The target is the Halobacterial output domain-containing protein from Halobacterium.

Target sequence: MSDAPPSVRISDKVSANAGCDVVELPPLYDAIDPEQLDSLVETMTDGAVSFRYTGHDITVTSDGTVTLSDQPQQPDSPEVRNSDGAQ

Starting binder sequence: MSRMEWLVRVRNGAARVADEEGPDAARDFLLSVPPPEDADDETLRKGALIVERVIERWLARKAAQ

A model of the two together, with the target as the first chain:
């Protein structure tokens, strides 16, 4: 169970998805200001924030749920979605 | 706070601090976020390595400006 802010959760999920240590990731700051992201998610009552990080589309919903897309080019493959339960 | 959470906080915070205040501040930021009590030597080395890489990326961005 994680009480960490969205910026921390994103880094954790990206490193787990890639199978690498967080040391190997670029700073989230290069893609989005982590403090502004955390503040935005904390203040929004509905909706989601999306941005690109490490070649993925990252989506954070208002409840703090972080979702990664491995294939940001197309609407995605619906069948792949049910097999990748790393999260 | 977990070891993973600590490493992530160091990375994100150091990158911001380096950009706003310079690399010396990024090193100070590492000291301001104490590691969890169960951190082993490898985790501590990873934190220091993260700060070094943040500073390297900052220098590369400055050189590109």
């Amino acid at each position: 169970m994680s009480d960490a802010p969205p910026s921390v959760r994103i880094s954790d999920k990206v490193s787990a998805n890639a199978g690498c240590d967080v040391v190997e990731l670029p700073p989230l700051y290069d893609a989005i200001d982590p403090e502004q992201l955390d503040s935005l998610v904390e203040t929004m009552t509905d909706g989601a924030v999306s941005f690109r990080y490490t070649g993925h589309d990252i989506t954070v919903t208002s409840d703090g749920t972080v979702t990664l897309s491995d294939q940001p080019q197309q609407p995605d493959s619906p069948e792949v979605r049910n097999s990748d339960g790393a999260q | 706070m977990s070891r993973m959470e600590w490493l992530v906080r160091v990375r994100n915070g150091a990158a911001r601090v380096a950009d706003e205040e310079g690399p010396d501040a990024a090193r100070d930021f590492l000291l301001s976020v104490p590691p969890p009590e169960d951190a082993d030597d490898e985790t501590l080395r990873k934190g220091a390595l993260i700060v070094e890489r943040v500073i390297e990326r900052w220098l590369a961005r400055k050189a590109a400006q």

Every structure and outcome here reflects how a prediction model sees the interface, and none comes from a lab measurement.

## Candidate 1: Asn12Pro and Arg16His

The binder mutations Asn12Pro and Arg16His, both in helix 1, together rank lower than the parent sequence (the best design so far, here the starting one). In the parent, Asn12 hydrogen bonds to the backbone of target Leu28 and touches Pro34, while Arg16 lies against target Tyr29 and forms salt bridges with Asp33 and Glu35. The model cannot place the mutant reliably. Proline tends to disrupt a helix and histidine is shorter than arginine and mostly uncharged, so either could be responsible.

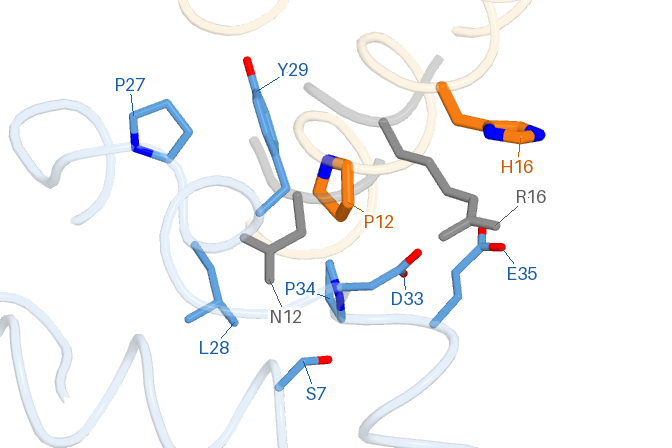
Asn12Pro and Arg16His near target Leu28, Tyr29, Asp33, Pro34 and Glu35, with old side chains in gray, new ones in orange and target residues in blue. These views use one predicted model apiece and draw its polar contacts as dashes; some don't hold up in repeat predictions, and the text doesn't count them.

## Candidate 2: Arg61Asn

Arg61Asn, near the end of binder helix 3, leaves computed binding about level, and the parent stays. Arg61 forms a salt bridge with target Asp30, which neutral asparagine cannot do. The mutant's position on the target is uncertain, but the unchanged rank suggests that this bridge matters little.

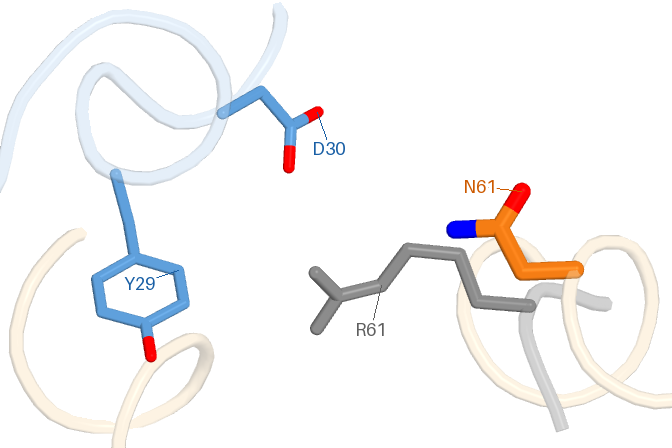
Arg61Asn with target Tyr29 and Asp30.

## Candidate 3: Ile50Trp

The calculation disfavors Ile50Trp in binder helix 3. Ile50 makes a hydrophobic contact with target Val23, and with tryptophan there the model finds no dependable arrangement of the complex. The large indole ring may not fit a space that suits a compact aliphatic side chain.

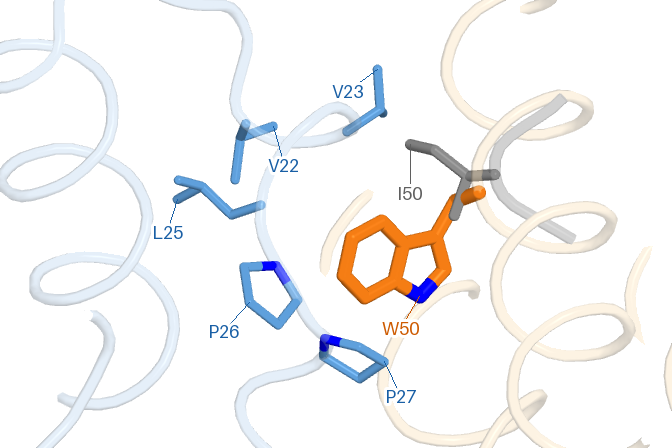
Ile50Trp beside target Val22, Val23, Leu25, Pro26 and Pro27.

## Candidate 4: Val8Ile

With Val8Ile in helix 1, the binder ranks about the same, so the mutation is not kept. Binder Val8 sits against the target's Val8, Ser11 and Val22. Isoleucine retains these neighbors and also reaches target Asp12. Elsewhere, binder Arg9 gains a contact with target Pro5, and binder Arg16 loses its salt bridge to Asp33. The site appears to have room for an extra carbon without rewarding it.

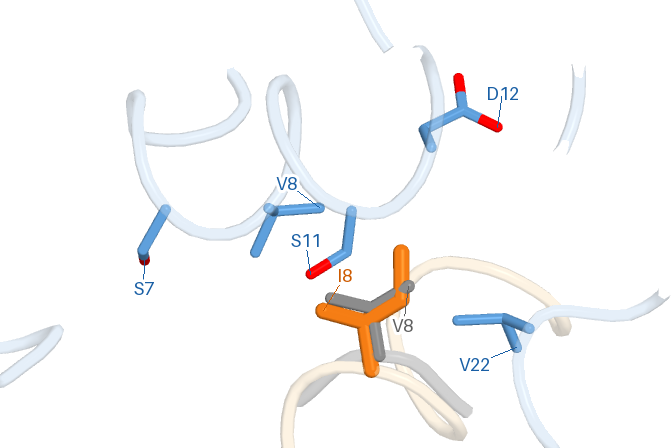
Binder Val8Ile among target Ser7, Val8, Ser11, Asp12 and Val22.

## Candidate 5: Leu7Glu

Leu7Glu in binder helix 1 is neither favored nor disfavored, and the parent is retained. Leucine's contact with target Val22 goes, and the glutamate ends up near the similarly charged target Asp21. The salt bridges from binder Arg16 to target Asp33 and from binder Arg57 to target Asp30 also disappear. These changes all look unfavorable, so the contacts do not explain the level result.

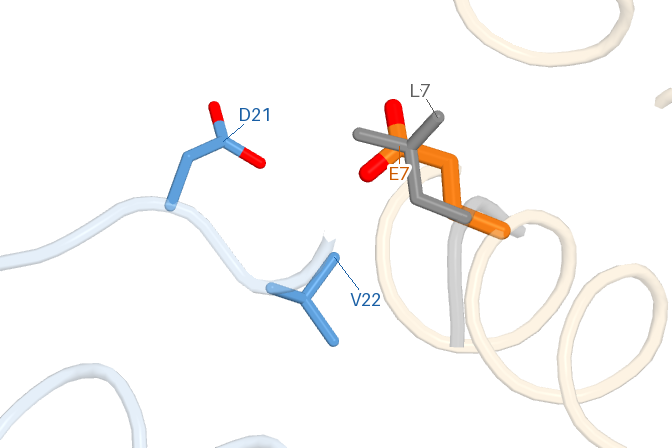
Leu7Glu next to target Asp21 and Val22.

## Candidate 6: Arg16Tyr

Arg16Tyr makes the binder less likely to bind, by the model. The helix 1 arginine rests against target Tyr29 and Glu35 and pairs its charge with Asp33 and Glu35, whereas the tyrosine mutant has no well-defined placement. A rigid, neutral ring is probably a poor substitute for a flexible, positive side chain beside this acidic patch.

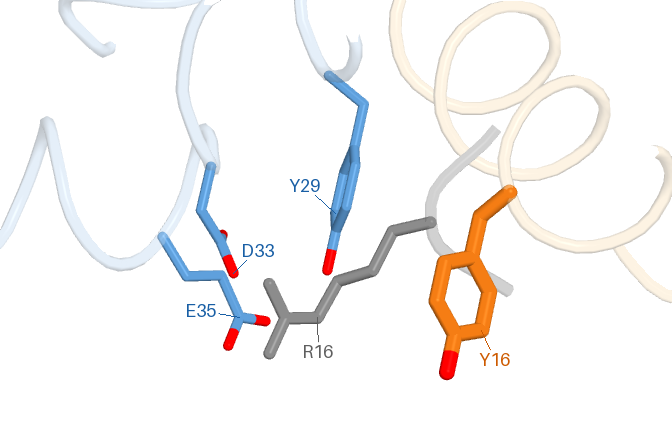
Arg16Tyr with target Tyr29, Asp33 and Glu35.

## Candidate 7: Trp58Tyr

Trp58Tyr in binder helix 3 is on a par with the parent by the score and is not adopted. Trp58 has no consistent contact with the target, and the model is unsure where the mutant sits. Little change is plausible when one aromatic residue replaces another outside the interface.

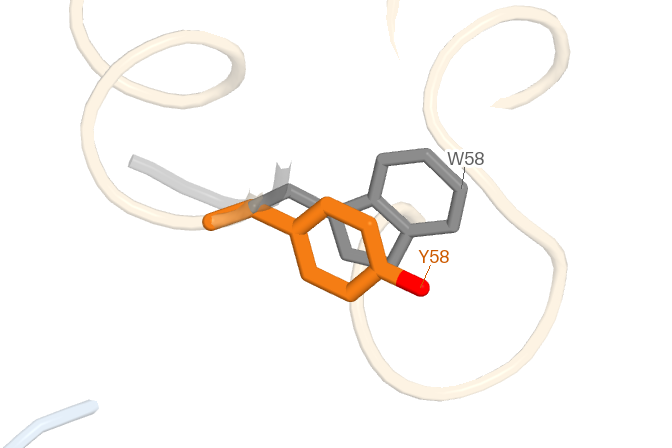
Trp58Tyr, with no target residue close enough to be drawn.

## Candidate 8: Arg11Met

Computed binding goes down with Arg11Met in binder helix 1. Arg11 donates hydrogen bonds to the backbone of target Val22, Val23 and Leu25, and lies along Val23, Leu25 and Pro27. Methionine cannot make those bonds, and its flexible chain may offer too little in exchange. With no trustworthy model of the mutant complex, the cause remains open.

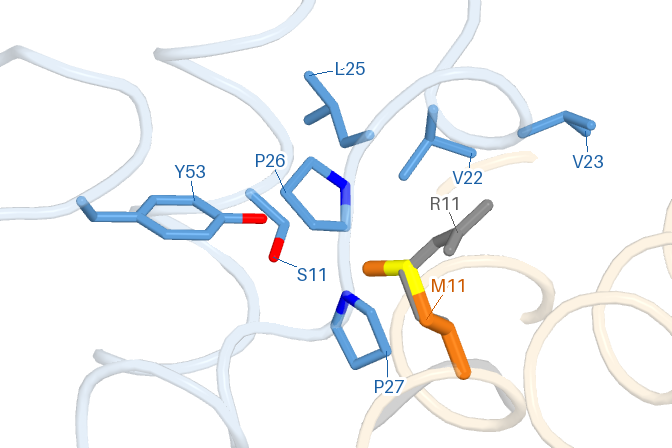
Arg11Met, laid onto the parent's pose, with target Ser11, Val22, Val23, Leu25, Pro26, Pro27 and Tyr53.

## Candidate 9: Glu5Pro

Glu5Pro is inferior by the score. Binder Glu5, early in helix 1, touches target Val8, and the proline mutant cannot be positioned with any certainty. Proline lacks the backbone NH used in helical hydrogen bonding, so it may distort the part of the helix that meets the target.

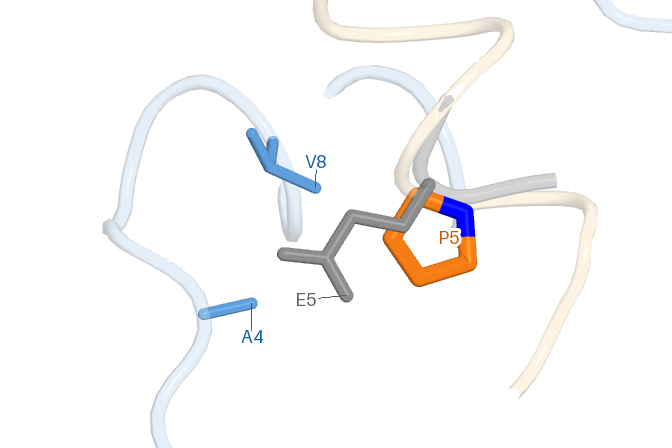
Glu5Pro near target Ala4 and Val8.

## Candidate 10: Arg11Ile

Arg11Ile is favored by the calculation and becomes the parent sequence. The binder gives up arginine's hydrogen bonds to the target backbone, and isoleucine nestles against target Val22 and Pro27. Binder Leu7 now also reaches target Val23, and binder Asn12 adds a hydrogen bond to the backbone of Tyr29.

Arginine's bonds are evidently replaceable. Since methionine ranks lower at the same position, hydrophobicity alone is not enough, and the compact, branched shape of isoleucine probably fits this surface better.

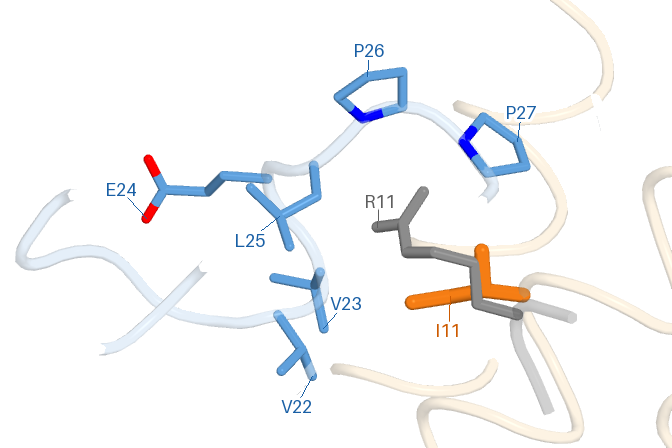
Arg11Ile against the target stretch from Val22 to Pro27.

## Candidate 11: Leu49Tyr

Leu49Tyr in binder helix 3 ranks higher and is carried forward alongside Ile11. Leu49 touches target Val23 in the starting design but has no stable target contact in the current parent. Tyrosine lies against target Val23 and Glu24 and hydrogen bonds to Glu24, and binder Arg53 also comes into contact with Glu24. A ring tipped with a hydroxyl seems well matched to a spot where a hydrophobic residue adjoins an acidic one.

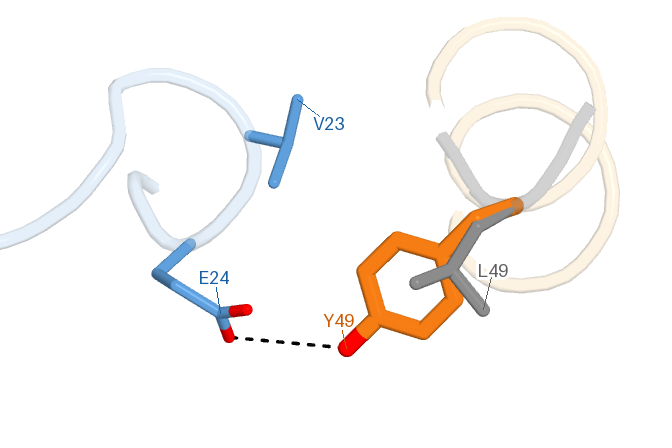
Leu49Tyr with target Val23 and Glu24.

## Candidate 12: Arg16Leu

Computed binding drops sharply with Arg16Leu. In this parent, binder Arg16 touches target Tyr29 and forms a salt bridge with Asp33. Leucine still meets Tyr29 and reaches Glu35, but brings no charge to balance the acidic residues. Together with the tyrosine result, this suggests that nonpolar contact does not replace arginine here. The loss of that one bridge may not be the whole explanation, since it also vanishes in candidates 4 and 5 with no change in rank.

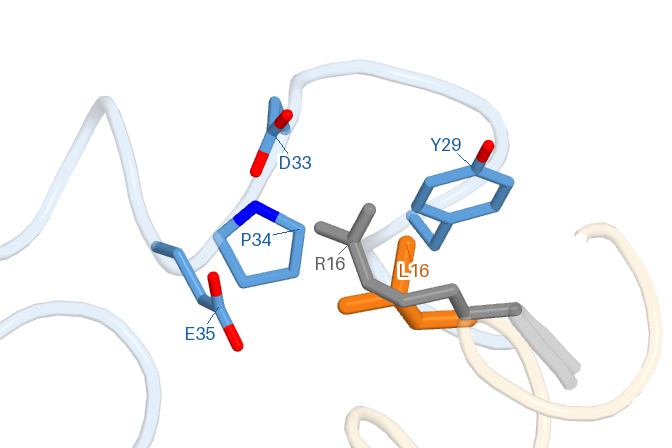
Arg16Leu beside target Tyr29, Asp33, Pro34 and Glu35.

## Candidate 13: Asp28Arg

With Asp28Arg in binder helix 2, the design is more likely to bind, by the model, and takes over as the parent sequence. Neither side chain makes lasting contact with the target, so the contacts do not account for the gain. Swapping a negative charge for a positive one could suit this acidic target at long range, or could help the binder's own fold.

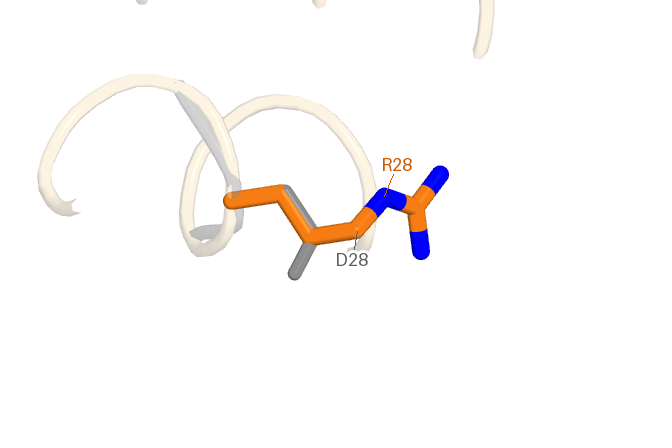
Asp28Arg, with no target residue near enough to be shown.

## Candidate 14: Glu5Ala and Arg61Lys

The binder mutations Glu5Ala in helix 1 and Arg61Lys in helix 3 are jointly superior by the score, and both join Ile11, Arg28 and Tyr49 in the parent sequence. Alanine keeps the contact with target Val8, while lysine does not maintain arginine's salt bridge to target Asp30. Unlike proline, alanine favors a helix, and it also removes a negative charge. That could be the benefit, but neither mutation is tested alone, so neither can be credited.

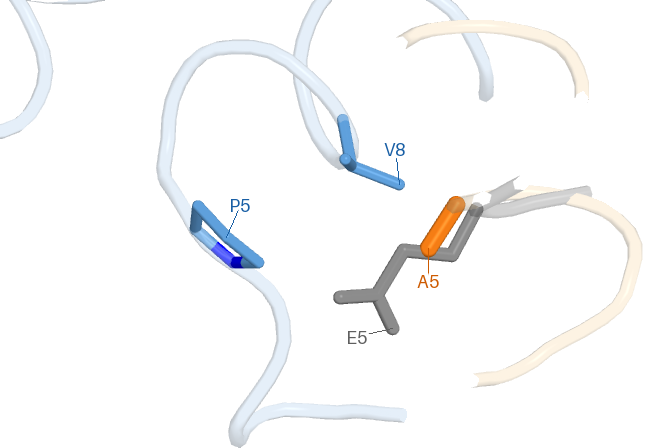
Glu5Ala near target Pro5 and Val8.

## Candidate 15: Leu7Ile and Asp19Ala

Leu7Ile and Asp19Ala, both in binder helix 1, rank far lower as a pair. Leu7 touches target Val22 and Val23, but isoleucine reaches only Val22. Asp19 hydrogen bonds to target Tyr29, despite sitting near the like charge of target Asp30, and alanine makes no regular contact. Binder Asn12 also stops resting against Tyr29. The earlier tolerance of glutamate at position 7 points toward Asp19Ala, but the parent differs and the two effects are not separated.

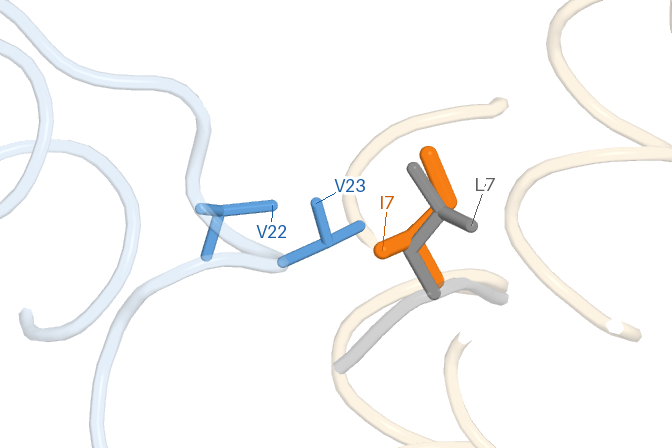
Leu7Ile with target Val22 and Val23.

## Candidate 16: Asn12Ser

Asn12Ser is disfavored by the calculation. Binder Asn12 hydrogen bonds to the backbone of target Leu28 and Tyr29 and nestles against Tyr29 and Pro34. Of these, the shorter serine keeps only the bond to Tyr29. Binder Asp19 also loses its bond to Tyr29, and binder Arg53 loses its backbone bond and close packing with target Glu24. These losses across both helices suggest that asparagine helps seat the whole binder.

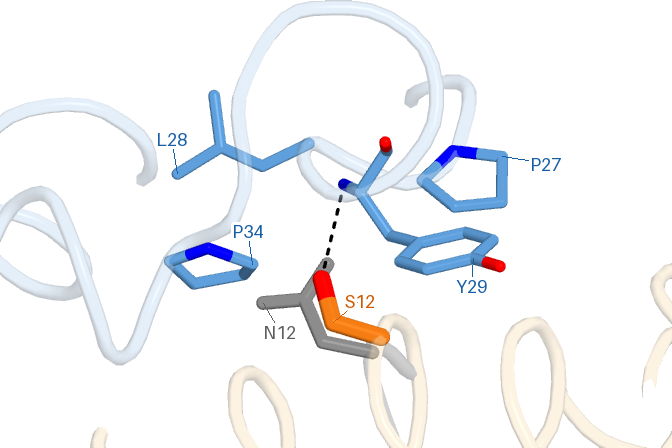
Asn12Ser among target Pro27, Leu28, Tyr29 and Pro34.

## Candidate 17: Asn12Val

By the model, Asn12Val leaves the binder much less likely to bind. Valine has no polar side-chain group to take over asparagine's bonds to the backbone of target Leu28 and Tyr29, and no convincing placement emerges. The order of asparagine, then serine, then valine is consistent with a site that depends on hydrogen bonding, though valine's branching close to the helix backbone may add to the cost.

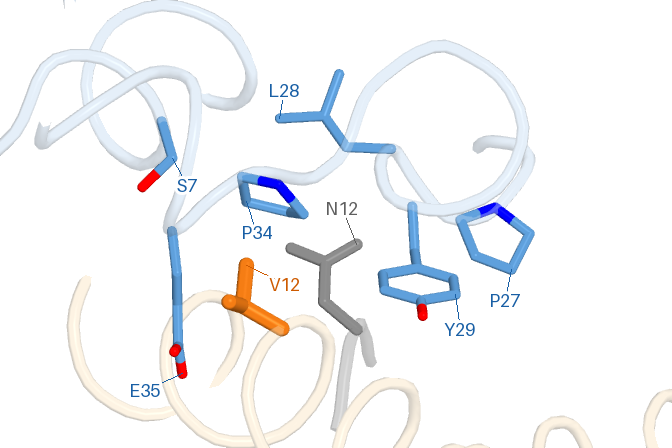
Asn12Val with target Ser7, Pro27, Leu28, Tyr29, Pro34 and Glu35.

## Candidate 18: Arg57Asn

Arg57Asn in binder helix 3 ranks below the parent. Arg57 lies against target Pro27 and forms a salt bridge with Asp30, while asparagine offers only a hydrogen bond to Asp30. Binder Lys61 picks up a salt bridge to Asp30. In helix 1, Asp19 settles against target Tyr29 and no longer sits close to Asp30, and Asn12 loses its packing with Tyr29. The rearrangement does not compensate, perhaps because arginine's length lets it cover Pro27 as well as reach the acid.

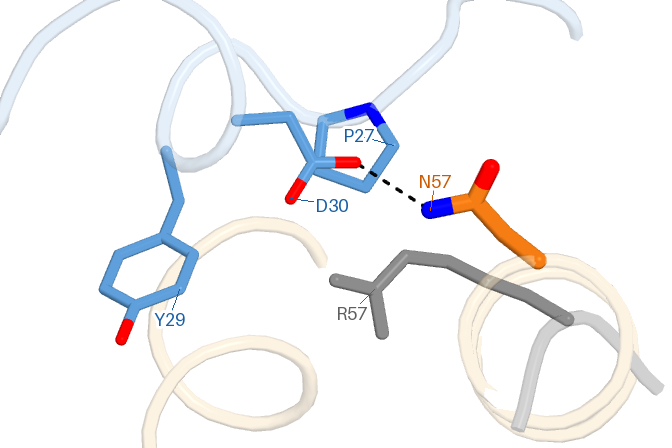
Arg57Asn near target Pro27, Tyr29 and Asp30.

## Candidate 19: Asp19Glu

Asp19Glu is markedly inferior by the score. Binder Asp19 hydrogen bonds to target Tyr29, whereas glutamate, with the same charge and one more methylene group, holds no steady contact. The bond probably depends on exact reach. This also makes the loss of Asp19 a plausible cause of the large drop in candidate 15.

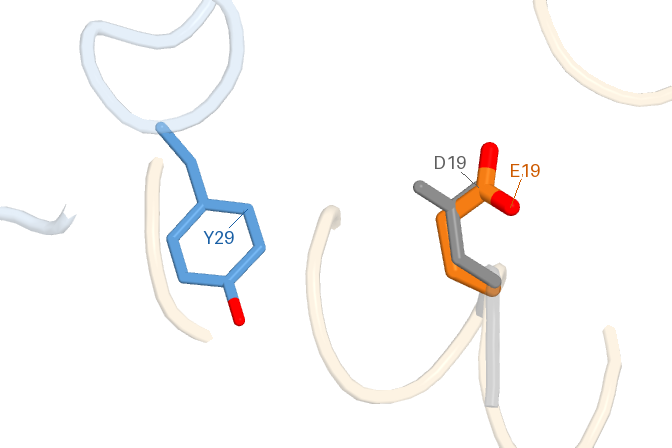
Asp19Glu beside target Tyr29.

## The resulting design

The best design overall is candidate 14, which carries Glu5Ala, Arg11Ile, Asp28Arg, Leu49Tyr and Arg61Lys. It ranks far higher than the starting design, and the model is confident in its predicted interface.

Final binder sequence: MSRMAWLVRVINGAARVADEEGPDAARRFLLSVPPPEDADDETLRKGAYIVERVIERWLAKKAAQ

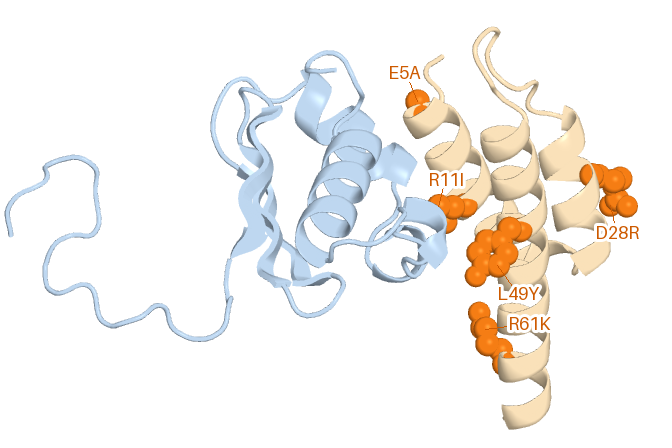
The whole final complex, with the target in pale blue, the binder in pale orange and the side chains that differ from the start as orange spheres.

## What the target wants from a binder

The predictions favor a binder that uses helices 1 and 3 to cover the hydrophobic target residues Val22, Val23 and Pro27. Isoleucine suits binder positions 11 and 50, while methionine at 11 and tryptophan at 50 are disfavored. Tyrosine at 49 extends this patch with a hydrogen bond to target Glu24, which also forms a salt bridge with binder Arg53. Binder Met4, Ala5, Leu7, Val8 and Ala15 supply further nonpolar contact, with some tolerance for change at 7 and 8.

The polar contacts around target Leu28 and Tyr29 are exacting. The model prefers asparagine at binder position 12 to bond with the target backbone, and aspartate at 19 to bond with Tyr29. Serine or valine at 12 and glutamate at 19 all lower computed binding.

Long, positive side chains are favored beside the target's acidic residues. Binder Arg57 spans target Pro27 and Asp30, and binder Lys46 pairs with target Asp21, although position 46 is untested. Arginine is preferred to leucine or tyrosine at 16, even though its only steady contact in the final model is with target Tyr29. Arginine is also favored at binder position 28, away from the interface, while a salt bridge from position 61 appears dispensable. Proline in helix 1 is best avoided, as both candidates that introduce it rank lower.